Single replacements in a nanobody directed at a ribosomal subunit interface protein

The target is a ribosomal subunit interface protein from the Bacteroidota/Chlorobiota group, or possibly one domain of it.

Target sequence: MTTEVTFRHFDAKKHPTLHDMALESADKFTQYHSTILSTHVEFTNEPEEKVVEFRVNANGKVVVASDNTDDFKKSLAGAEDKMIRQLKKLKTKTNNHDHERFAPETDKPEF

Starting nanobody (VHH), numbered sequentially along the chain: QVQLVESGGGSVQAGGSLRLSCAASGSTFIPLYMGWYRQAPGKQRELVAAIYGDGSTKYADFVKGRFTISRDNAKNTVYLQMNSLKPEDTAVYYCKARVVILVPGGGNYPYWGQGTQVTVSS

The two are predicted to dock like this:
């Protein structure tokens, strides 16, 4: 599993705990799916919001989740919860359908 | 490129209702979330409501219970049902989407509509 953490519109050195917290979140995702190939975490600093995005490759299926609040740690926690929810949903569908089912019409990304 | 087109704004008396719509179009469109911000004269733009990819929703404290955000994934459209409107809700309402761009090294980027005026009279 490969985890990449990126920061946009701000200096990552000023927020060393965010990087470590992102790595901890990525490790948690492996508890909810047996085959996590990669995780990308992006922190984006915008005037009206602090955005955290997770992009997870679960055995070839890319799952994305995010949150946006006034605080990066709060956004990270919210995005983590949403990703865990999506991974649980993906695992349940895989177990129920046995191999094929992520057809776009029935499993389109939760927008 | 993603384009957002708002509709449904207008004038209404206090206690009335309006339904805002925002249709999204573009070549590649995977939204992390879509939602609504508003800006009253002399104030900063503020979040009203958002709906995320997993179906979860978020509301600003001032609008919970009165407004409902929903979506139609087949049409790439989000709605804001606004009930029990107050004069304090008078603002320009902007649709916002934050989308994933499907390119190597791509990220996520905000897109804004042009805004639709909502006016609530006493």
């Amino acid at each position: 599993m490969t985890t990449e953490v990126t920061f946009r519109h701000f200096d990552a050195k000023k927020h060393p705990t965010l990087h470590d917290m992102a790595l901890e979140s990525a490790d948690k995702f492996t508890q909810y799916h047996s085959t996590i190939l990669s995780t990308h975490v992006e922190f984006t600093n915008e005037p009206e919001e602090k955005v955290v995005e997770f992009r997870v490759n679960a055995n070839g299926k890319v799952v994305v989740a995010s949150d946006n609040t006034d605080d990066f740690k709060k956004s990270l926690a919210g995005a983590e919860d949403k990703m865990i929810r999506q991974l649980k949903k993906l695992k349940t569908k895989t177990n129920n359908h046995d191999h094929e089912r992520f057809a776009p019409e029935t499993d389109k990304p939760e927008f | 490129q993603v384009q957002l087109v708002e509709s449904g704004g207008g004038s209404v008396q206090a206690g009335g209702s309006l339904r805002l719509s925002c249709a999204a179009s573009g070549s590649t469109f995977i939204p992390l979330y879509m939602g609504w911000y508003r800006q009253a004269p002399g104030k900063q733009r503020e979040l009203v409501a958002a709906i995320y990819g997993d179906g979860s929703t978020k509301y600003a404290d001032f609008v919970k219970g009165r407004f409902t955000i929903s979506r139609d994934n087949a049409k790439n459209t989000v709605y804001l049902q606004m009930n029990s409107l107050k004069p304090e809700d008078t603002a320009v309402y902007y649709c916002k989407a934050r989308v994933v761009i499907l390119v190597p090294g791509g990220g996520n980027y905000p897109y804004w509509g042009q805004g639709t005026q909502v006016t609530v009279s006493s």

All structures and binding effects described here are computed, and none has been measured.

Round 1 makes the replacement Y52N in the binder's CDR2, and predicted binding is much weaker. The tyrosine hydrogen-bonds to target D67 and N68 and rests against target K82, whereas the variant cannot be placed reliably on the target. Asparagine can also form hydrogen bonds, but probably lacks the reach and surface of the ring. The starting design remains the parent.

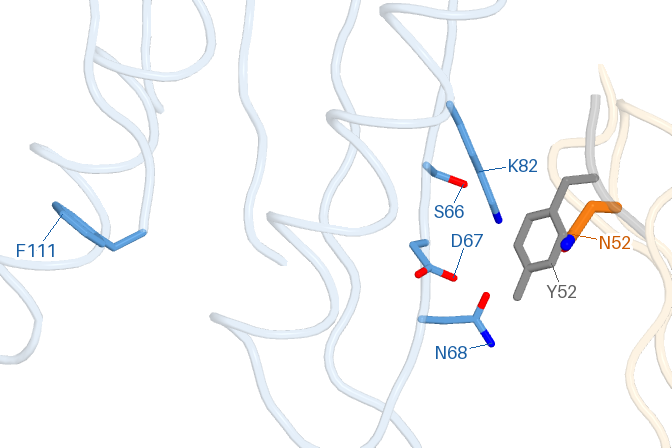
Y52N near target D67, N68 and K82, with the old side chain gray, the new one orange and target residues blue. Dashes in these pictures mark polar contacts in a single prediction; the text goes by what most predictions agree on, which may be fewer bonds.

In round 2, L32I in CDR1 is expected to reduce affinity. Leucine lies against target E53, V64 and S66, and isoleucine retains only the last two. New contacts from binder V100 to target V64 and binder N108 to target E53 do not compensate. The two side chains are equal in size, so the position of the branch seems to matter. Leucine stays.

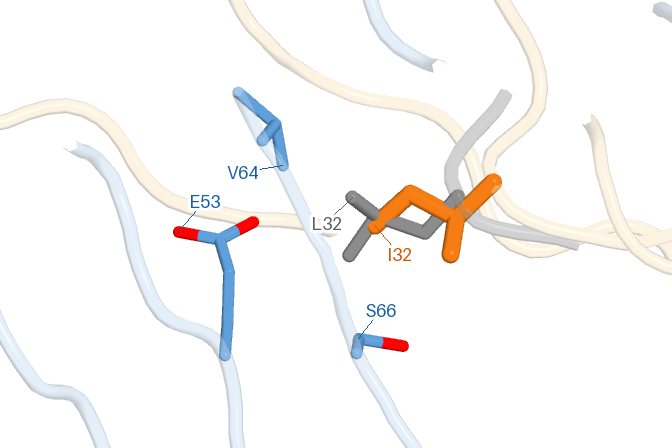
L32I with target E53, V64 and S66.

With R98Y in CDR3, round 3, the modelled interface deteriorates sharply. The arginine forms salt bridges with target E46 and E49 and touches target V51, while the tyrosine variant has no dependable binding mode. Removing the positive charge should relieve repulsion from nearby target R8, but pairing with the two glutamates appears to be worth far more. The replacement is dropped.

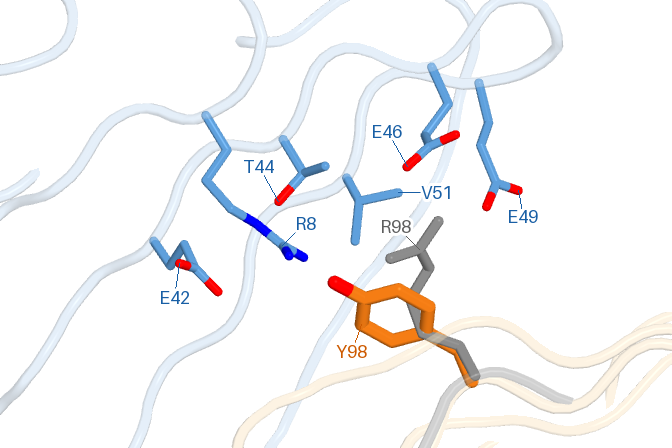
R98Y, laid onto the parent's pose, with target R8, E46, E49 and V51.

Round 4 introduces Y33Q in CDR1, which is expected to reduce affinity greatly. Y33 hydrogen-bonds to target E49 and sits against target N68; with glutamine, the complex is no longer modelled with confidence. A flexible amide may be a poor substitute for a rigid ring that supplies packing and a hydroxyl together. The parent is unchanged.

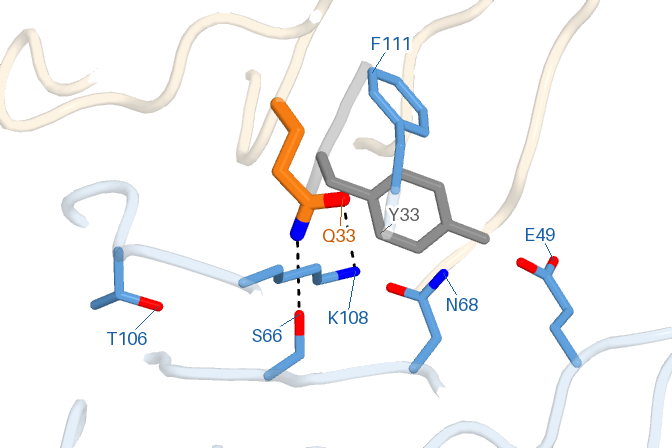
Y33Q with target E49, S66 and N68.

Predicted binding is far weaker with Y52K in round 5. The tyrosine's contacts with target D67, N68 and K82 give way to an uncertain placement of the whole binder. Lysine has the length that asparagine lacks and could in principle pair with D67, so the common shortcoming is probably the missing ring. Tyrosine is retained.

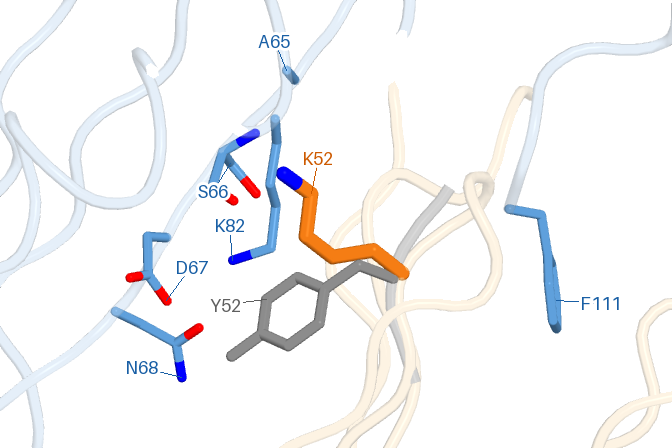
Y52K, laid onto the parent's pose, with target D67, N68 and K82.

In round 6, the modelled interface deteriorates markedly with L32F. No reliable arrangement replaces the one in which leucine meets target E53, V64 and S66. Phenylalanine is also hydrophobic, but its larger, flat side chain may not fit against these strand residues. It is not carried forward.

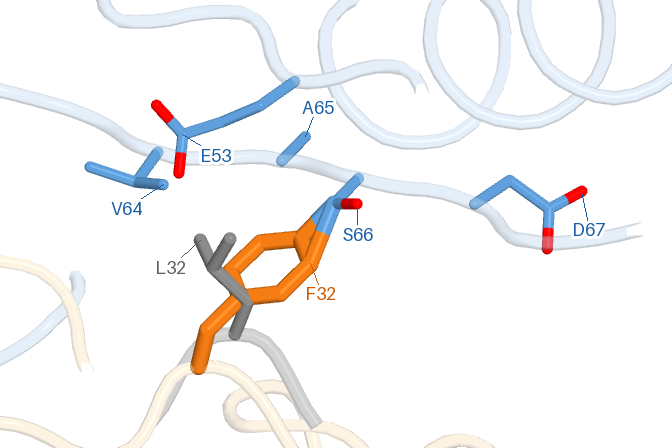
L32F with target E53, V64 and S66.

Round 7 tests K58W in CDR2, and predicted binding is weaker. The lysine makes a salt bridge with target D67 and a hydrogen bond to the backbone of target N68, while the variant's position is uncertain. Tryptophan cannot supply the charge and adds bulk at a polar site, either of which could explain the loss. The parent keeps K58.

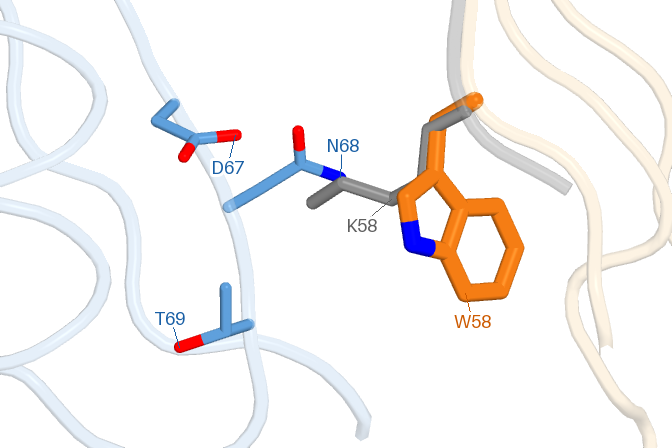
K58W with target D67, N68 and T69.

N108D in CDR3, round 8, is expected to reduce affinity substantially. The asparagine hydrogen-bonds to target E42 and E53, and through its backbone to target R8; the aspartate variant yields no trustworthy complex. Although the shape barely changes, a hydrogen-bond donor becomes a negative charge facing two glutamates, which probably repel it. Asparagine stays.

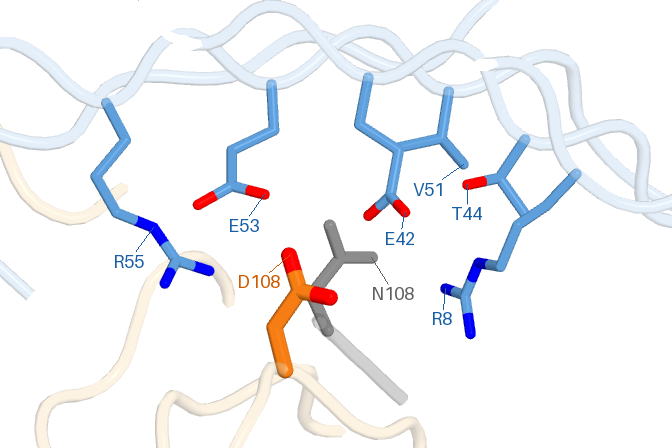
N108D, laid onto the parent's pose, with target R8, E42 and E53.

Round 9 brings L32G, and predicted binding is much weaker. Glycine has no side chain to lay against target E53, V64 and S66, and the binder finds no well-defined position. Added loop flexibility may contribute. Together with the isoleucine and phenylalanine results, this suggests that the site suits leucine's particular size and shape, and the parent keeps it.

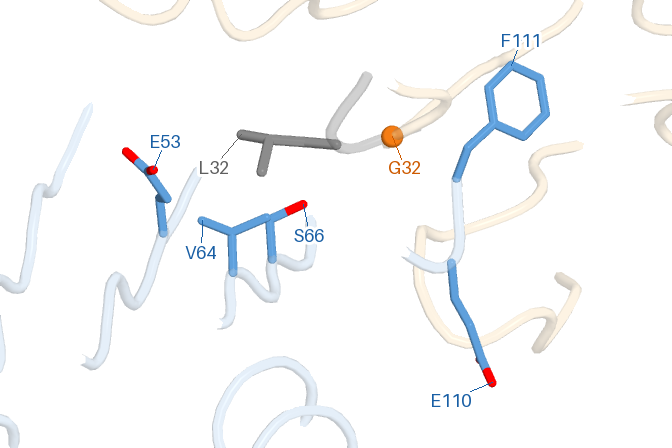
L32G, laid onto the parent's pose, with target E53, V64 and S66.

In round 10, D54S in CDR2 is expected to enhance affinity. The aspartate engages target R85 through a salt bridge, a backbone hydrogen bond and packing, yet serine makes no lasting contact with the target. Instead, the binder shifts. Its L32 exchanges target V64 for N68, and its Y33 gives up the hydrogen bond to target E49 and contact with N68 to lie against E48 and E49. The benefit may come from this new seating, or from shedding a negative charge near an acidic surface. The D54S variant becomes the parent.

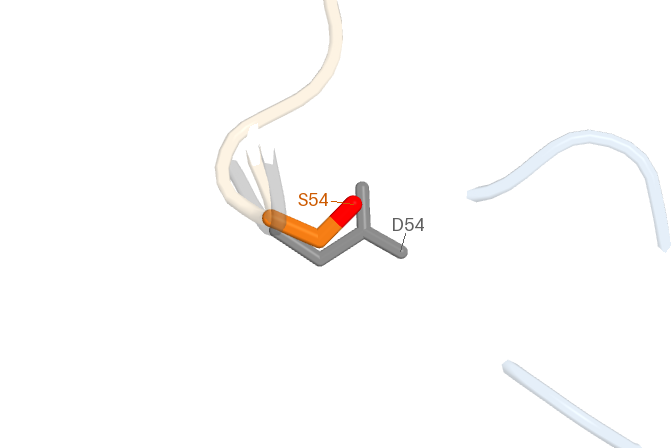
D54S, with the earlier binder laid onto the new pose and no target residue close enough to be drawn.

The modelled interface deteriorates with K96R in CDR3, round 11. In the shifted parent, lysine forms salt bridges with target E46 and E49, but arginine reaches only E49. Charge is conserved, so the broader guanidinium group presumably fits less well between the two carboxylates. Lysine is retained.

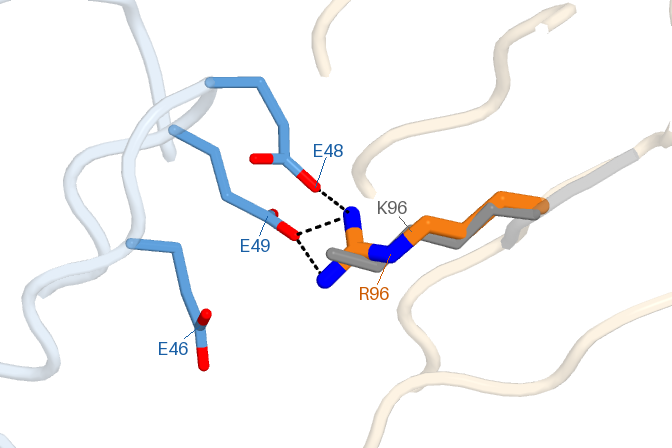
K96R with target E46, E48 and E49.

Round 12 makes I30T in CDR1, and predicted binding is stronger. Isoleucine touches P109 and F111 in the target's C-terminal tail, whereas the smaller, more polar threonine touches only F111. A hydrogen bond from binder N108 to target R8 also disappears. These lost contacts do not explain the gain. I30T joins D54S in the parent.

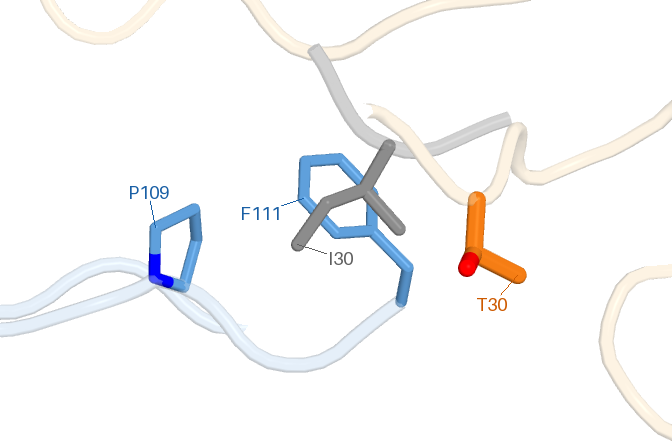
I30T with target P109 and F111.

Round 13 applies Y52N to this parent, and it is expected to reduce affinity greatly. Y52 now hydrogen-bonds to the backbone of target E48 and rests on target N68 and T69. Asparagine instead bonds to and touches target E49, and the binder moves. Binder L32, A50 and K58 gain contacts, but L32 leaves target S66, K96 loses its salt bridge to E49, and R98 no longer packs against E49. The ring seems to hold the binder in register for these interactions, and it stays.

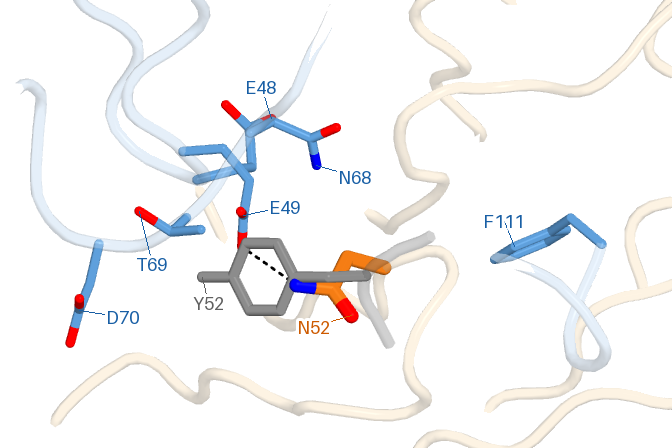
Y52N with target E48, E49, N68 and T69.

With Y33N in round 14, predicted binding is far weaker. The tyrosine lies against target E48 and E49, and without it the docking becomes unreliable. Two different amides have now fared poorly here, one in each pose, which points to a need for the broad surface of the ring. The replacement is discarded.

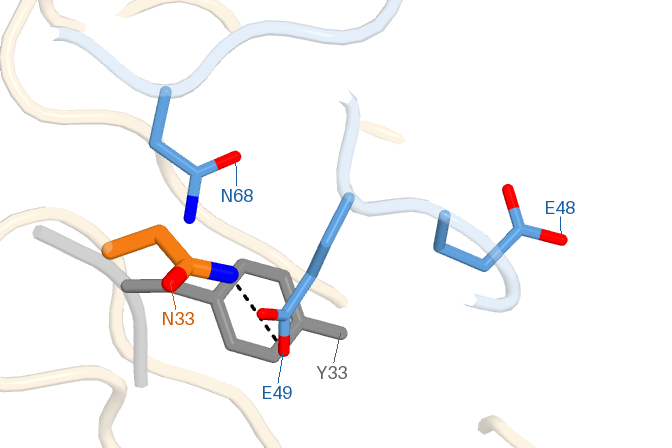
Y33N with target E48, E49 and N68.

In round 15, the modelled interface improves with V103S in CDR3. Valine only grazes target R55, whereas serine hydrogen-bonds to it through the binder's backbone, and a similar bond from binder G106 is lost. Because the new bond does not use the hydroxyl, the gain may reflect an easier loop conformation or less exposed hydrophobic surface. V103S is added to the parent.

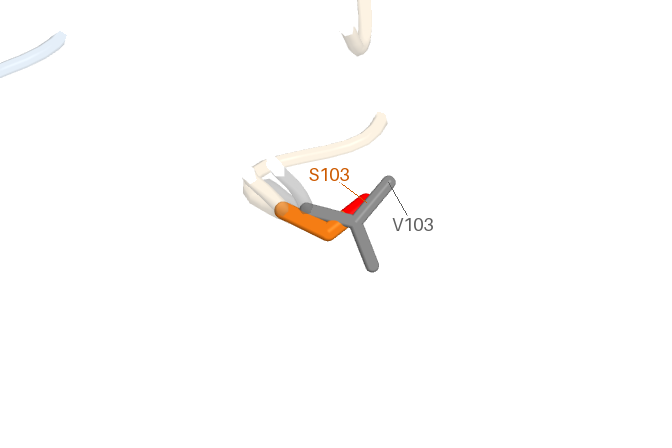
V103S, with no target residue close enough to be drawn.

Round 16 returns to Y52N, now alongside S103, and the modelled interface deteriorates severely. In place of tyrosine's hydrogen bond to the target E48 backbone and its packing on N68 and T69, asparagine merely brushes target E49 and N68. Binder K58, G106 and N108 pick up contacts, but L32, K96 and R98 suffer the same losses as in round 13. This repetition supports a positioning role for Y52, which is kept.

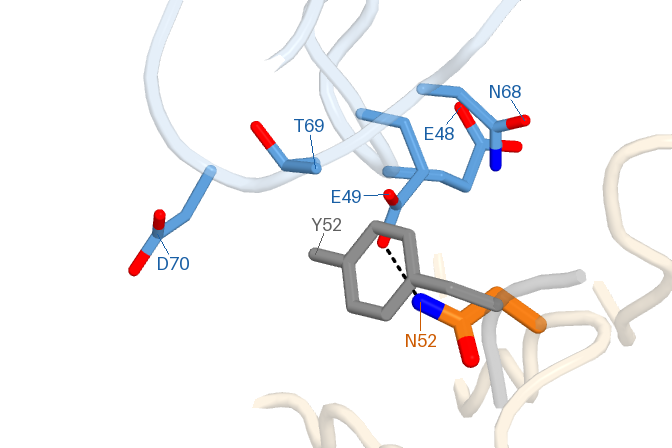
Y52N with target E48, E49, N68 and T69.

T30I in round 17 restores the original CDR1 residue and is expected to reduce affinity. Threonine has no persistent target contact in this parent. Isoleucine regains target P109 and F111, while binder L102 loses its contact with target V64. Both comparisons at this position favor threonine, suggesting that hydrophobic contact with the tail is of little value and may compete with binding to the strands. T30 stays.

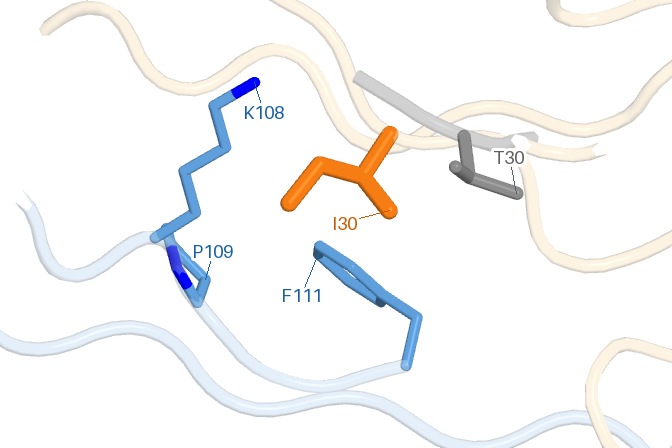
T30I with target K108, P109 and F111.

Round 18 introduces P31I in CDR1, and predicted binding is much weaker. The proline makes no consistent contact with the target, yet the isoleucine variant cannot be docked with confidence. Contacts do not account for this; proline may restrain the loop that presents binder L32 and Y33. The parent is retained.

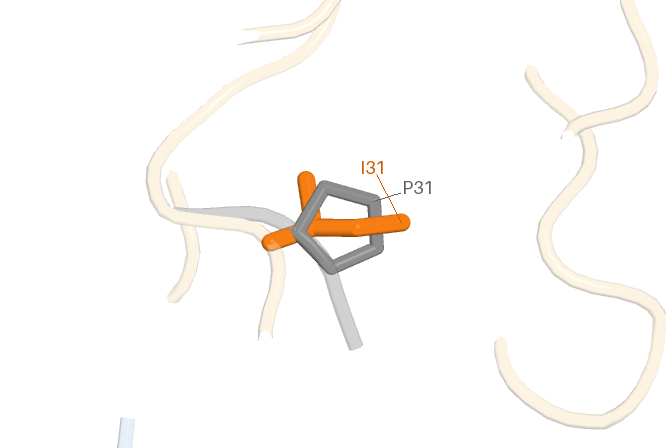
P31I, laid onto the parent's pose, with no target residue close enough to be drawn.

The best design is the parent established in round 15, carrying I30T, D54S and V103S. Its predicted binding is much stronger than that of the starting design, although confidence in the modelled interface is only moderate.

Final sequence: QVQLVESGGGSVQAGGSLRLSCAASGSTFTPLYMGWYRQAPGKQRELVAAIYGSGSTKYADFVKGRFTISRDNAKNTVYLQMNSLKPEDTAVYYCKARVVILSPGGGNYPYWGQGTQVTVSS

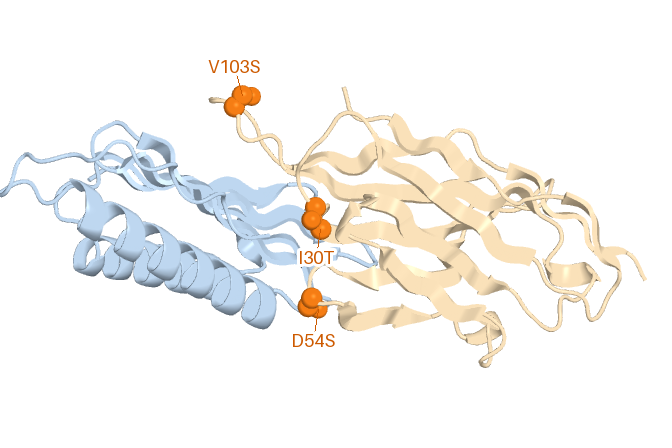
The final complex, with the target pale blue, the binder pale orange and side chains that differ from the start shown as orange spheres.

The predictions favor a binder that meets the target's acidic E46, E48 and E49 with positive charge and aromatic surface. Binder K96 and R98 each pair with E46 and E49, with lysine preferred over arginine at 96. Tyrosine is favored at binder 33, against target E48 and E49, and at 52, against the E48 backbone, N68 and T69. Framework Y37 and L47 also contact target E48, though neither is varied here. Leucine suits binder position 32, beside target S66, and proline is favored just before it.

Further along CDR3, the backbone carries much of the modelled interface: binder I101, L102 and S103 hydrogen-bond to target R55, and N108 to target R8, while the L102 side chain covers target V64. Small polar residues are preferred at binder 30, 54 and 103. The predictions disfavor replacing either tested tyrosine with an amide, placing lysine at 52, resizing L32 or losing the charge at 98, and, in the starting pose, tryptophan at 58 or an acid at 108. Contacts with target R85 and the C-terminal tail appear dispensable.